User: How does this 77-residue minibinder sit on its target, a MurNAc-LAA domain-containing protein from Halobacteroidaceae?

Target: MIIIDAGHGGEDPGASGQFSNEKDVALQISRMLYTLLKEDGHNTRLTREDDSYPKWEDRVRSTAEDLFISIHCNASNNPRAAGIETFCYTSSEEGKELAELVQANLIKGTGRVDRGVKENENLYVLKNTKCPAVLAEIGFISNIEEEVLLNCVEYQVEVSLAIVKAVDEFVRSRKSNN

Starting binder: NILGKFSEEDVRELTSKLDKYNRRAIIAVFVVLKTSDEENQEKALKLFPKLVSKLSPKERKEFLEILEKVIERKEKE

The two are predicted to dock like this:
């Protein structure tokens, strides 16, 4: 099963830009991903389908046979910080493989600054899932140029297509290794 | 707008002759038309003809024939 996690929600807006909230950008892209993956024949689950705040245990409910992709927007006190980065859990070999595919496809599809793949042991959803898991920061909502992109349907489509292609490649690579 | 009335089955029919990339791009636009506010729906409607113009001549002809058929069907509902 492919689990798509729209970060934040409900009373947690996530990071806020000049005119938008991370929770809303994350939900829009996650809905696109859900539909695209479902149409490709995958069993797919959204951790939230609306402006709600799921309990943490419900977000991370997974089995080893799942894939987990969390969608977020980055933020910095530096308003010029920009680009895309993808996190995996420290020492997760399969998580790193998935993150590398996601990051590469995002950069190829969007042309944004490549901040690379990062390992992190403090991100709850990565630490507490039982499957290959990544968290994608698809741009800085604290950067006005990137906030405009994050709220542009064309950008959201490109992000969604990139992530679906990364999933295709990951699933194919696992079948080829059998 | 009539595009917003397309069911998932209608969208699947509409995209049935497109290559994988173009099919996915069109499906993502329909997700916005069905699930987003009016401002984003307008942005998606503006993106739609740009995506159609990038289809190969063969794909575009087949796509537009199917699109016309689905529109006529929905207008009778």
């Amino acid at each position: 099963m492919i689990i798509i996690d729209a970060g934040h929600g409900g009373e947690d807006p996530g990071a806020s830009g000049q005119f938008s909230n991370e929770k809303d950008v994350a939900l829009q892209i996650s809905r696109m991903l859900y539909t695209l993956l479902k149409e490709d024949g995958h069993n797919t689950r959204l951790t939230r389908e609306d402006d709600s705040y799921p309990k943490w245990e419900d977000r991370v409910r997974s089995t080893a046979e799942d894939l987990f992709i969390s969608i977020h927007c980055n933020a910095s006190n530096n308003p010029r910080a920009a680009g895309i980065e993808t996190f995996c859990y420290t020492s997760s070999e399969e998580g790193k493989e998935l993150a590398e595919l996601v990051q590469a496809n995002l950069i190829k599809g969007t042309g944004r600054v490549d901040r690379g793949v990062k390992e992190n042991e403090n991100l709850y959803v990565l630490k507490n899932t039982k499957c290959p898991a990544v968290l994608a920061e698809i741009g800085f909502i604290s950067n006005i140029e990137e906030e405009v992109l994050l709220n542009c349907v064309e950008y959201q489509v490109e992000v969604s297509l990139a992530i679906v292609k990364a999933v295709d490649e990951f699933v194919r690579s696992r079948k080829s290794n059998n | 707008n009539i595009l917003g009335k397309f069911s998932e089955e209608d969208v699947r029919e509409l995209t049935s002759k497109l290559d994988k990339y173009n099919r996915r791009a069109i499906i993502a636009v329909f997700v916005v038309l069905k699930t987003s506010d009016e401002e984003n729906q307008e942005k998606a409607l503006k993106l739609f003809p740009k995506l159609v113009s990038k289809l190969s001549p063969k794909e575009r002809k087949e796509f537009l024939e199917i699109l016309e058929k689905v529109i006529e069907r929905k207008e009778k509902e």

Model: All structures and binding outcomes here are computed, not measured. The binder's second helix lays I27, A28, V31 and V32 across a largely nonpolar helical surface that includes target M32, L36, V153 and V157. Binder R24 rests on target L36, L161 and V164 and forms salt bridges with target D40 and D168. From the first helix, binder R12 pairs with target E39, and from the third, binder L47 covers target V153 and E154.

User: Is predicted binding diminished in the E8->D variant?

Model: No, it is predicted to be greatly enhanced, and this becomes the parent, the design that further mutations build on. In the first helix, binder D8 remains near the like-charged target E39, while binder V32 and N40 gain contact with target Q28. The shorter acid may let the binder settle better, though the contacts hardly explain so large a gain.

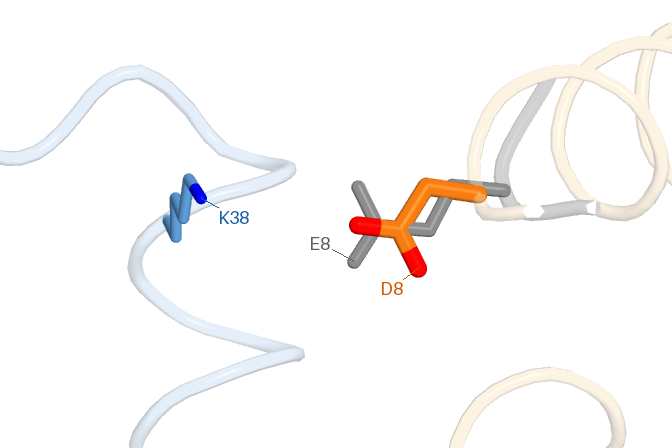
E8->D near target K38, with the old side chain gray, the new one orange and target residues blue. Dashes in these pictures mark polar contacts in a single prediction; the text goes by what most predictions agree on, which may be fewer bonds.

User: How would binding shift if the parent took on A44->W + L47->R?

Model: It is predicted to weaken sharply, so the parent stays. In the third helix, binder A44 only grazes target V153, while binder L47 lies against V153 and E154. The variant cannot be placed reliably. Tryptophan may crowd this patch, or arginine may cover it poorly.

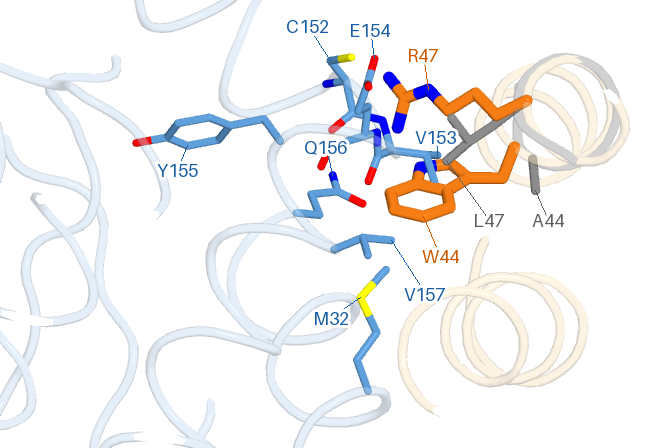
A44->W + L47->R laid onto the parent's pose, with target residues including V153, E154 and V157.

User: Before I order R12->L + A44->T, is it expected to hurt binding?

Model: Yes, predicted binding suffers badly, and the pair is dropped. No dependable pose emerges. Leucine cannot reproduce binder R12's salt bridge to target E39, and threonine adds a polar branch beside target V153. Either could be responsible.

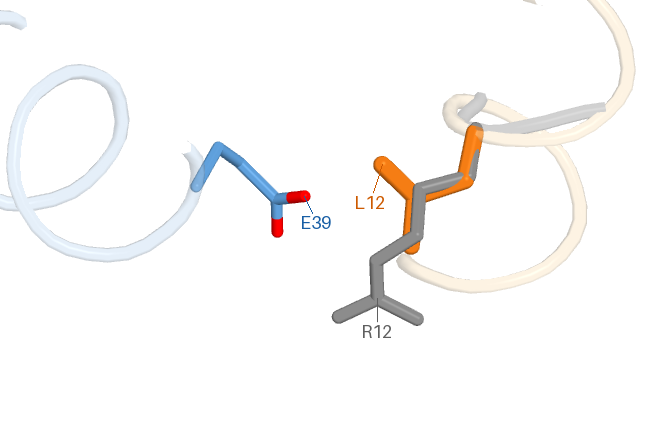
R12->L laid onto the parent's pose, beside target E39.

User: What happens to modelled binding when the binder carries V29->T + L47->K?

Model: Modelled binding deteriorates greatly, so neither is kept. Binder position 29, in the second helix, loses its faint touch on target V157, and binder K47 replaces leucine's packing with a salt bridge to target E154. The pose shifts, adding polar contacts but separating binder Y21, R24 and V31 from target L161, L36 and R31, respectively. The additions apparently cannot repay the lost packing.

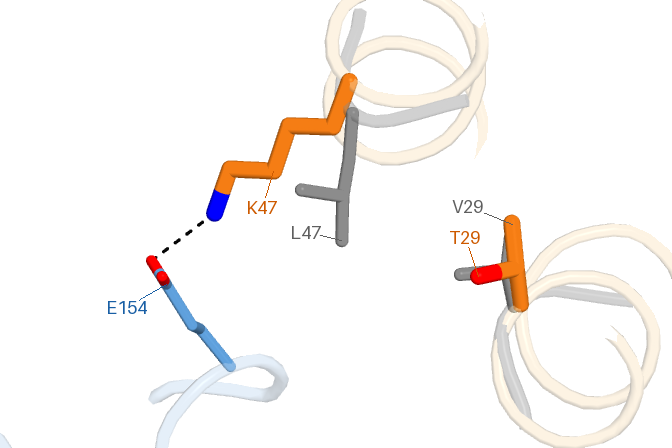
V29->T + L47->K with target E154, the old binder laid onto the new pose.

User: Does V31->M make the binder stick better in the predictions?

Model: No, predicted binding is far worse, and valine stays. Binder V31 nestles among target R31, M32 and T35, whereas the methionine variant finds no convincing placement. Both side chains are nonpolar, which suggests that this spot needs a compact shape too.

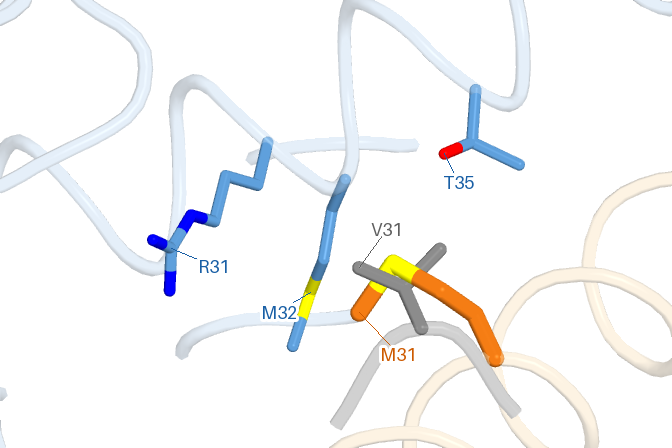
V31->M among target R31, M32 and T35.

User: Does V31->L + L47->H weaken or strengthen the computed grip?

Model: It weakens the computed grip severely, and the parent stands. The pose becomes uncertain. Leucine may overfill binder V31's niche, as methionine seems to, while the more polar histidine may be a poor partner for target V153. This step cannot separate the two.

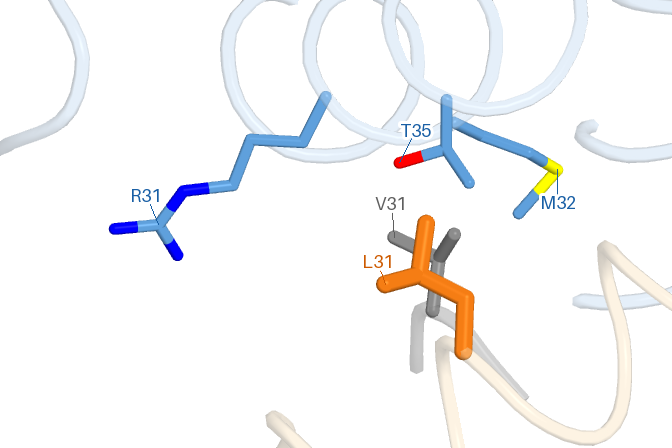
V31->L with target R31, M32 and T35.

User: Is predicted binding diminished with T35->D + N40->H?

Model: Yes, predicted binding falls steeply, so both are discarded. Binder T35, ending the second helix, contacts target R31 through packing and a backbone hydrogen bond, and binder N40, in the third, leans on target Q28. An acid near arginine looks attractive, but the variant has no trustworthy pose to show what either mutation does.

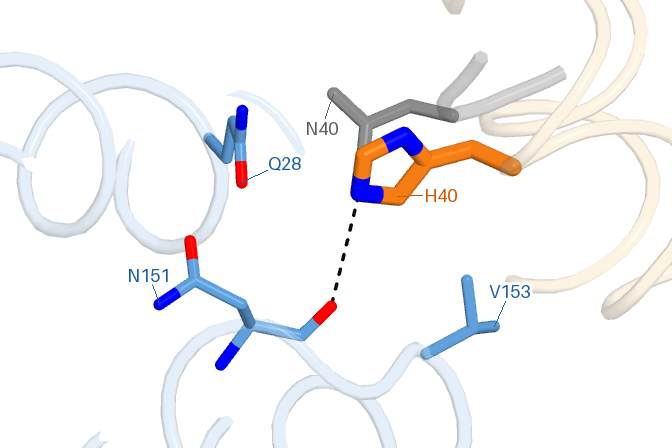
N40->H with target Q28, N151 and V153.

User: How would binding shift with D8->Q + L55->M?

Model: It is expected to weaken greatly, leaving the parent unchanged. Binder Q8 trades charge repulsion for a hydrogen bond to target E39, and binder loop position 55 has no lasting target contact either way. Yet binder Y21, R24 and V31 lose the same packing as with V29->T + L47->K. A locally appealing bond may come with a poorer overall fit.

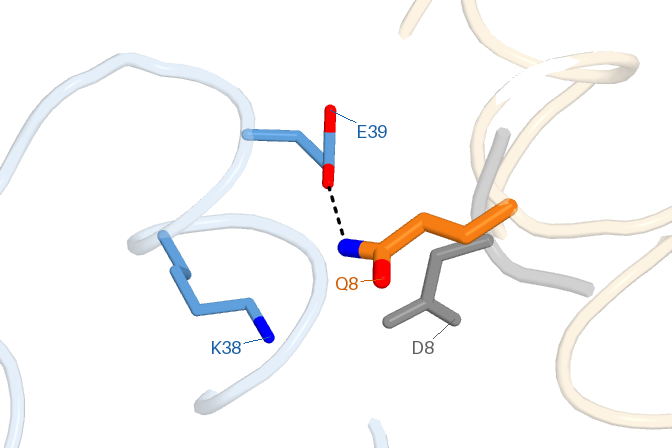
D8->Q beside target K38 and E39.

User: Before T35->E goes on the order sheet, is it predicted to hurt binding?

Model: Yes, predicted binding suffers heavily, so threonine stays. Binder E35 makes a salt bridge to target R31 in place of the packing and backbone hydrogen bond. Despite new contacts elsewhere, binder Y21, V31 and V32 come away from target L161, R31 and Q28. Close fit seems worth more here than charge pairing.

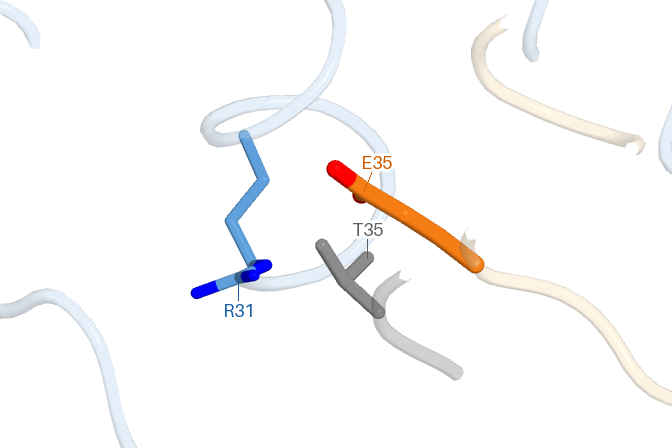
T35->E beside target R31.

User: What happens to computed binding with V32->T + N40->Y?

Model: Computed binding deteriorates sharply, and neither carries forward. Binder V32 touches target Q28 and V153, with binder N40 also on Q28, but the variant has no reliable pose. A hydroxyl against a nonpolar surface or a bulky ring in limited space could each be the cause.

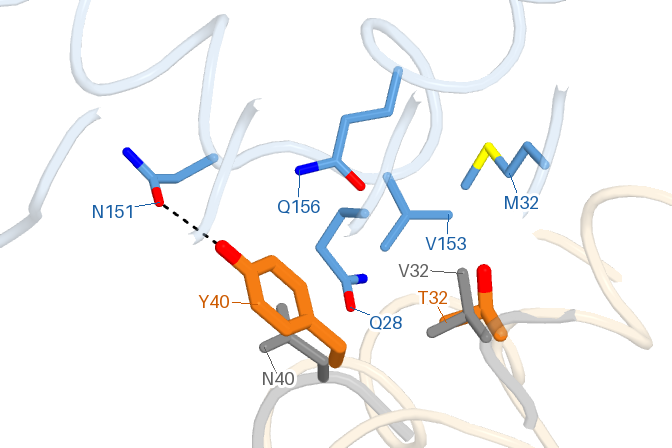
V32->T + N40->Y with target residues including Q28, M32 and V153.

User: My panel includes Y21->R + L33->P. Is it expected to stick better?

Model: No, predicted binding is much worse, so the parent holds. Binder Y21 rests on target L161, while binder L33 has no regular partner on the target. With the variant's pose unresolved, the cause is uncertain: arginine removes an aromatic surface, and proline may distort the main binding helix.

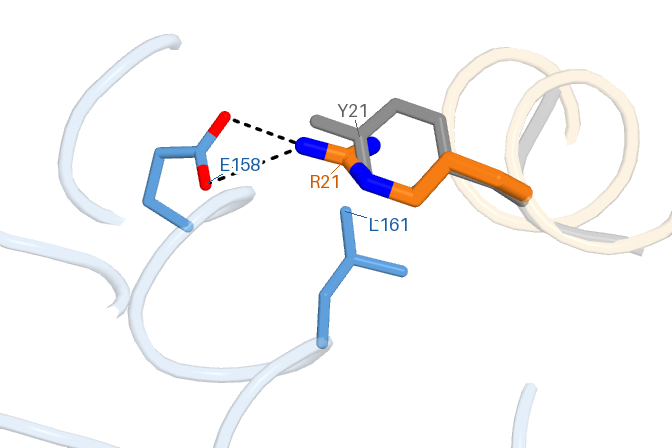
Y21->R near target E158 and L161.

User: Does R12->V weaken or strengthen the modelled grip?

Model: The modelled grip weakens greatly, and arginine is retained. Binder R12 both lies along target E39 and pairs with its charge, whereas valine scarcely reaches it. Binder T35 also loses its backbone hydrogen bond to target R31, and binder N40 leaves target Q28. This lone mutation suggests that the long, positive side chain helps anchor the whole pose.

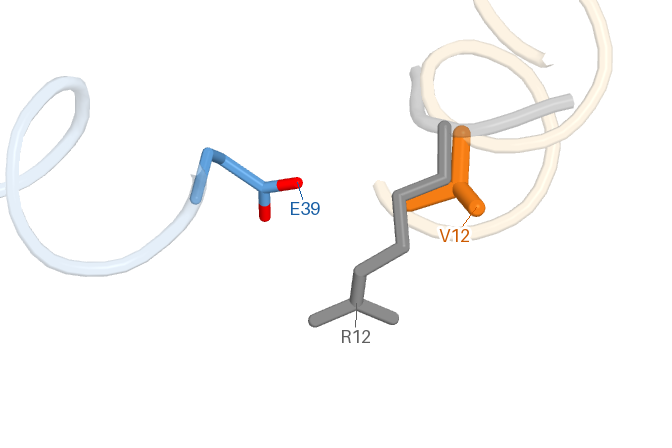
R12->V beside target E39.

User: Is predicted binding diminished in the S53->G + E68->P variant?

Model: No, predicted binding is enhanced, and this becomes the parent. These binder positions, in the third and fourth helices, make no persistent target contact before or after, so the contacts do not explain the gain. Glycine and proline usually destabilize helices, which makes this a poor basis for a general rule.

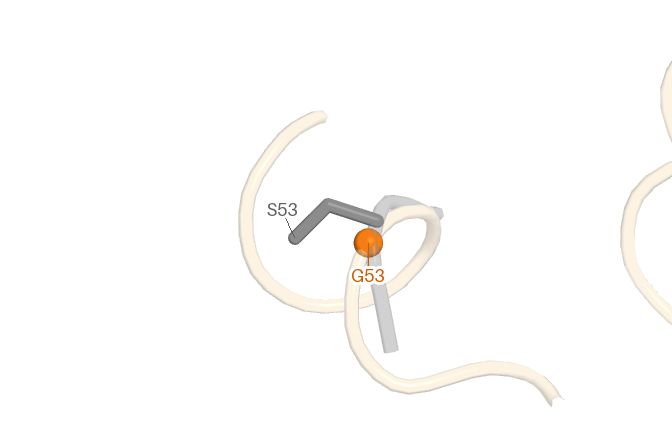
S53->G, with no target residue close enough to be drawn.

User: How would binding shift if this parent took on T15->V + S36->G?

Model: It is predicted to weaken a great deal, so both are left behind. Binder position 15, in the first helix, has no stable target contact either way. In a loop, binder S36 hydrogen-bonds to target Q28, which glycine only brushes. Losing that bond or loosening the loop could matter, though an effect of the valine cannot be excluded.

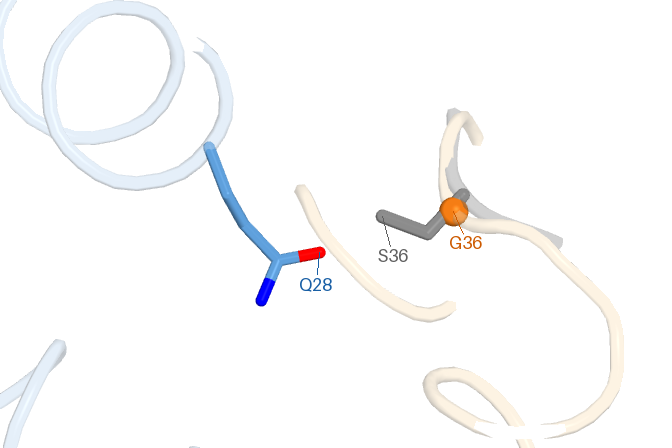
S36->G beside target Q28.

User: Before I order D8->R, is it expected to hurt binding?

Model: Yes, predicted binding suffers severely, and aspartate stays. Binder D8 sits near the negative target E39, yet the arginine variant cannot be placed with confidence. Nearby target K38 might disfavor a positive charge, but charge alone cannot explain why aspartate also beats glutamate.

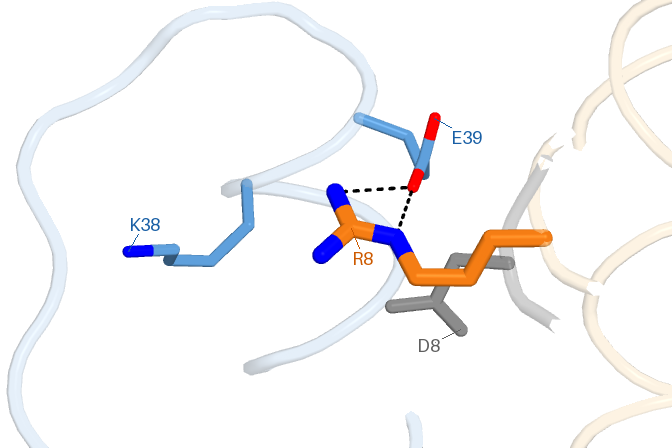
D8->R near target K38 and E39.

User: What happens to modelled binding when the binder carries L33->F + L47->Y?

Model: Modelled binding improves, making this the new parent. Binder position 33 still has no consistent target contact. Binder Y47 lies on target E154 and V157, where leucine covers V153 and E154, and binder K43 loses its packing on target V153. The broad ring may suit this surface better than arginine, lysine or histidine, but neither mutation can take the credit alone.

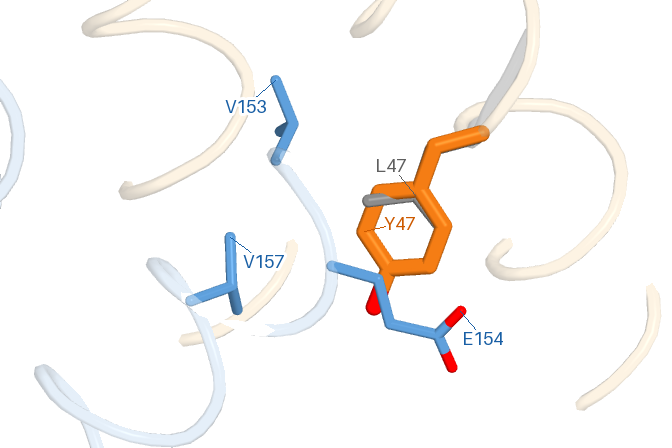
L47->Y with target V153, E154 and V157.

User: Is G4->S + E62->S predicted to make the binder stick better?

Model: No, predicted binding stays roughly where it is, and the parent is kept. Binder positions 4, in a loop, and 62, in the fourth helix, form no sustained target contact in either version, consistent with a neutral step.

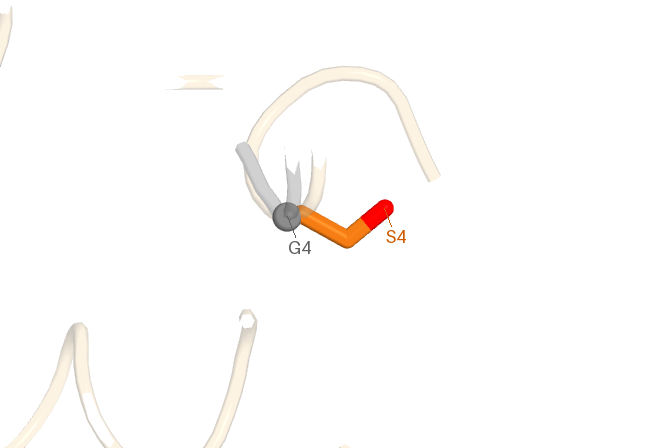
G4->S, with no target residue near enough to be drawn.

User: Does I27->Y + A28->M weaken or strengthen the computed grip?

Model: The computed grip is far weaker, so the pair is rejected. At the heart of the second helix, binder I27 meets target L36 and E39, and binder A28 fits against target M32 and V157. The variant has no credible pose, plausibly because one or both larger side chains hold the helix off the surface.

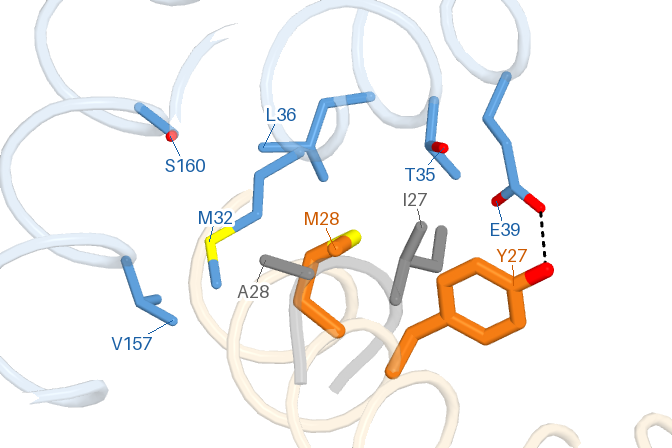
I27->Y + A28->M with target residues including M32, L36, E39 and V157.

User: Which design comes out best overall?

Model: The one carrying E8->D + L33->F + L47->Y + S53->G + E68->P. It is predicted to bind far better than the starting design, with a confidently modelled interface.

Final binder: NILGKFSDEDVRELTSKLDKYNRRAIIAVFVVFKTSDEENQEKALKYFPKLVGKLSPKERKEFLEILPKVIERKEKE

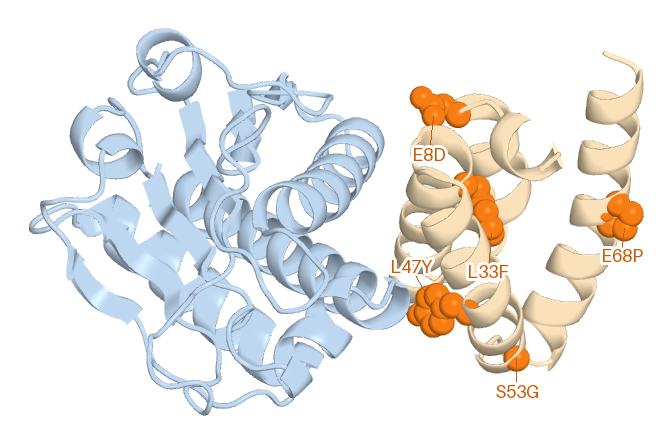
The whole final complex, with the target pale blue, the binder pale orange and side chains that differ from the start as orange spheres.

User: What does this target want from a binder?

Model: The predictions favor a closely fitting helix with compact nonpolar side chains, binder I27, A28, V31 and V32, over target M32, L36, V153 and V157. Alongside, they favor long positive side chains, with binder R12, R23 and R24 reaching target E39, D40 and D168, and the ring of binder Y21 on target L161. Small polar residues suit the other end, with binder T35 on target R31 and binder S36 and N40 on target Q28. In the third helix, binder A44 and Y47 cover target V153, E154 and V157, while binder K50 pairs with target E154.

The evidence is cleanest for binder D8, R12, V31 and T35, each supported by a lone mutation. The rest comes from paired mutations or contacts alone. The predictions argue against enlarging the central side chains, shortening binder R12, or adding a salt bridge or hydrogen bond at the expense of existing packing.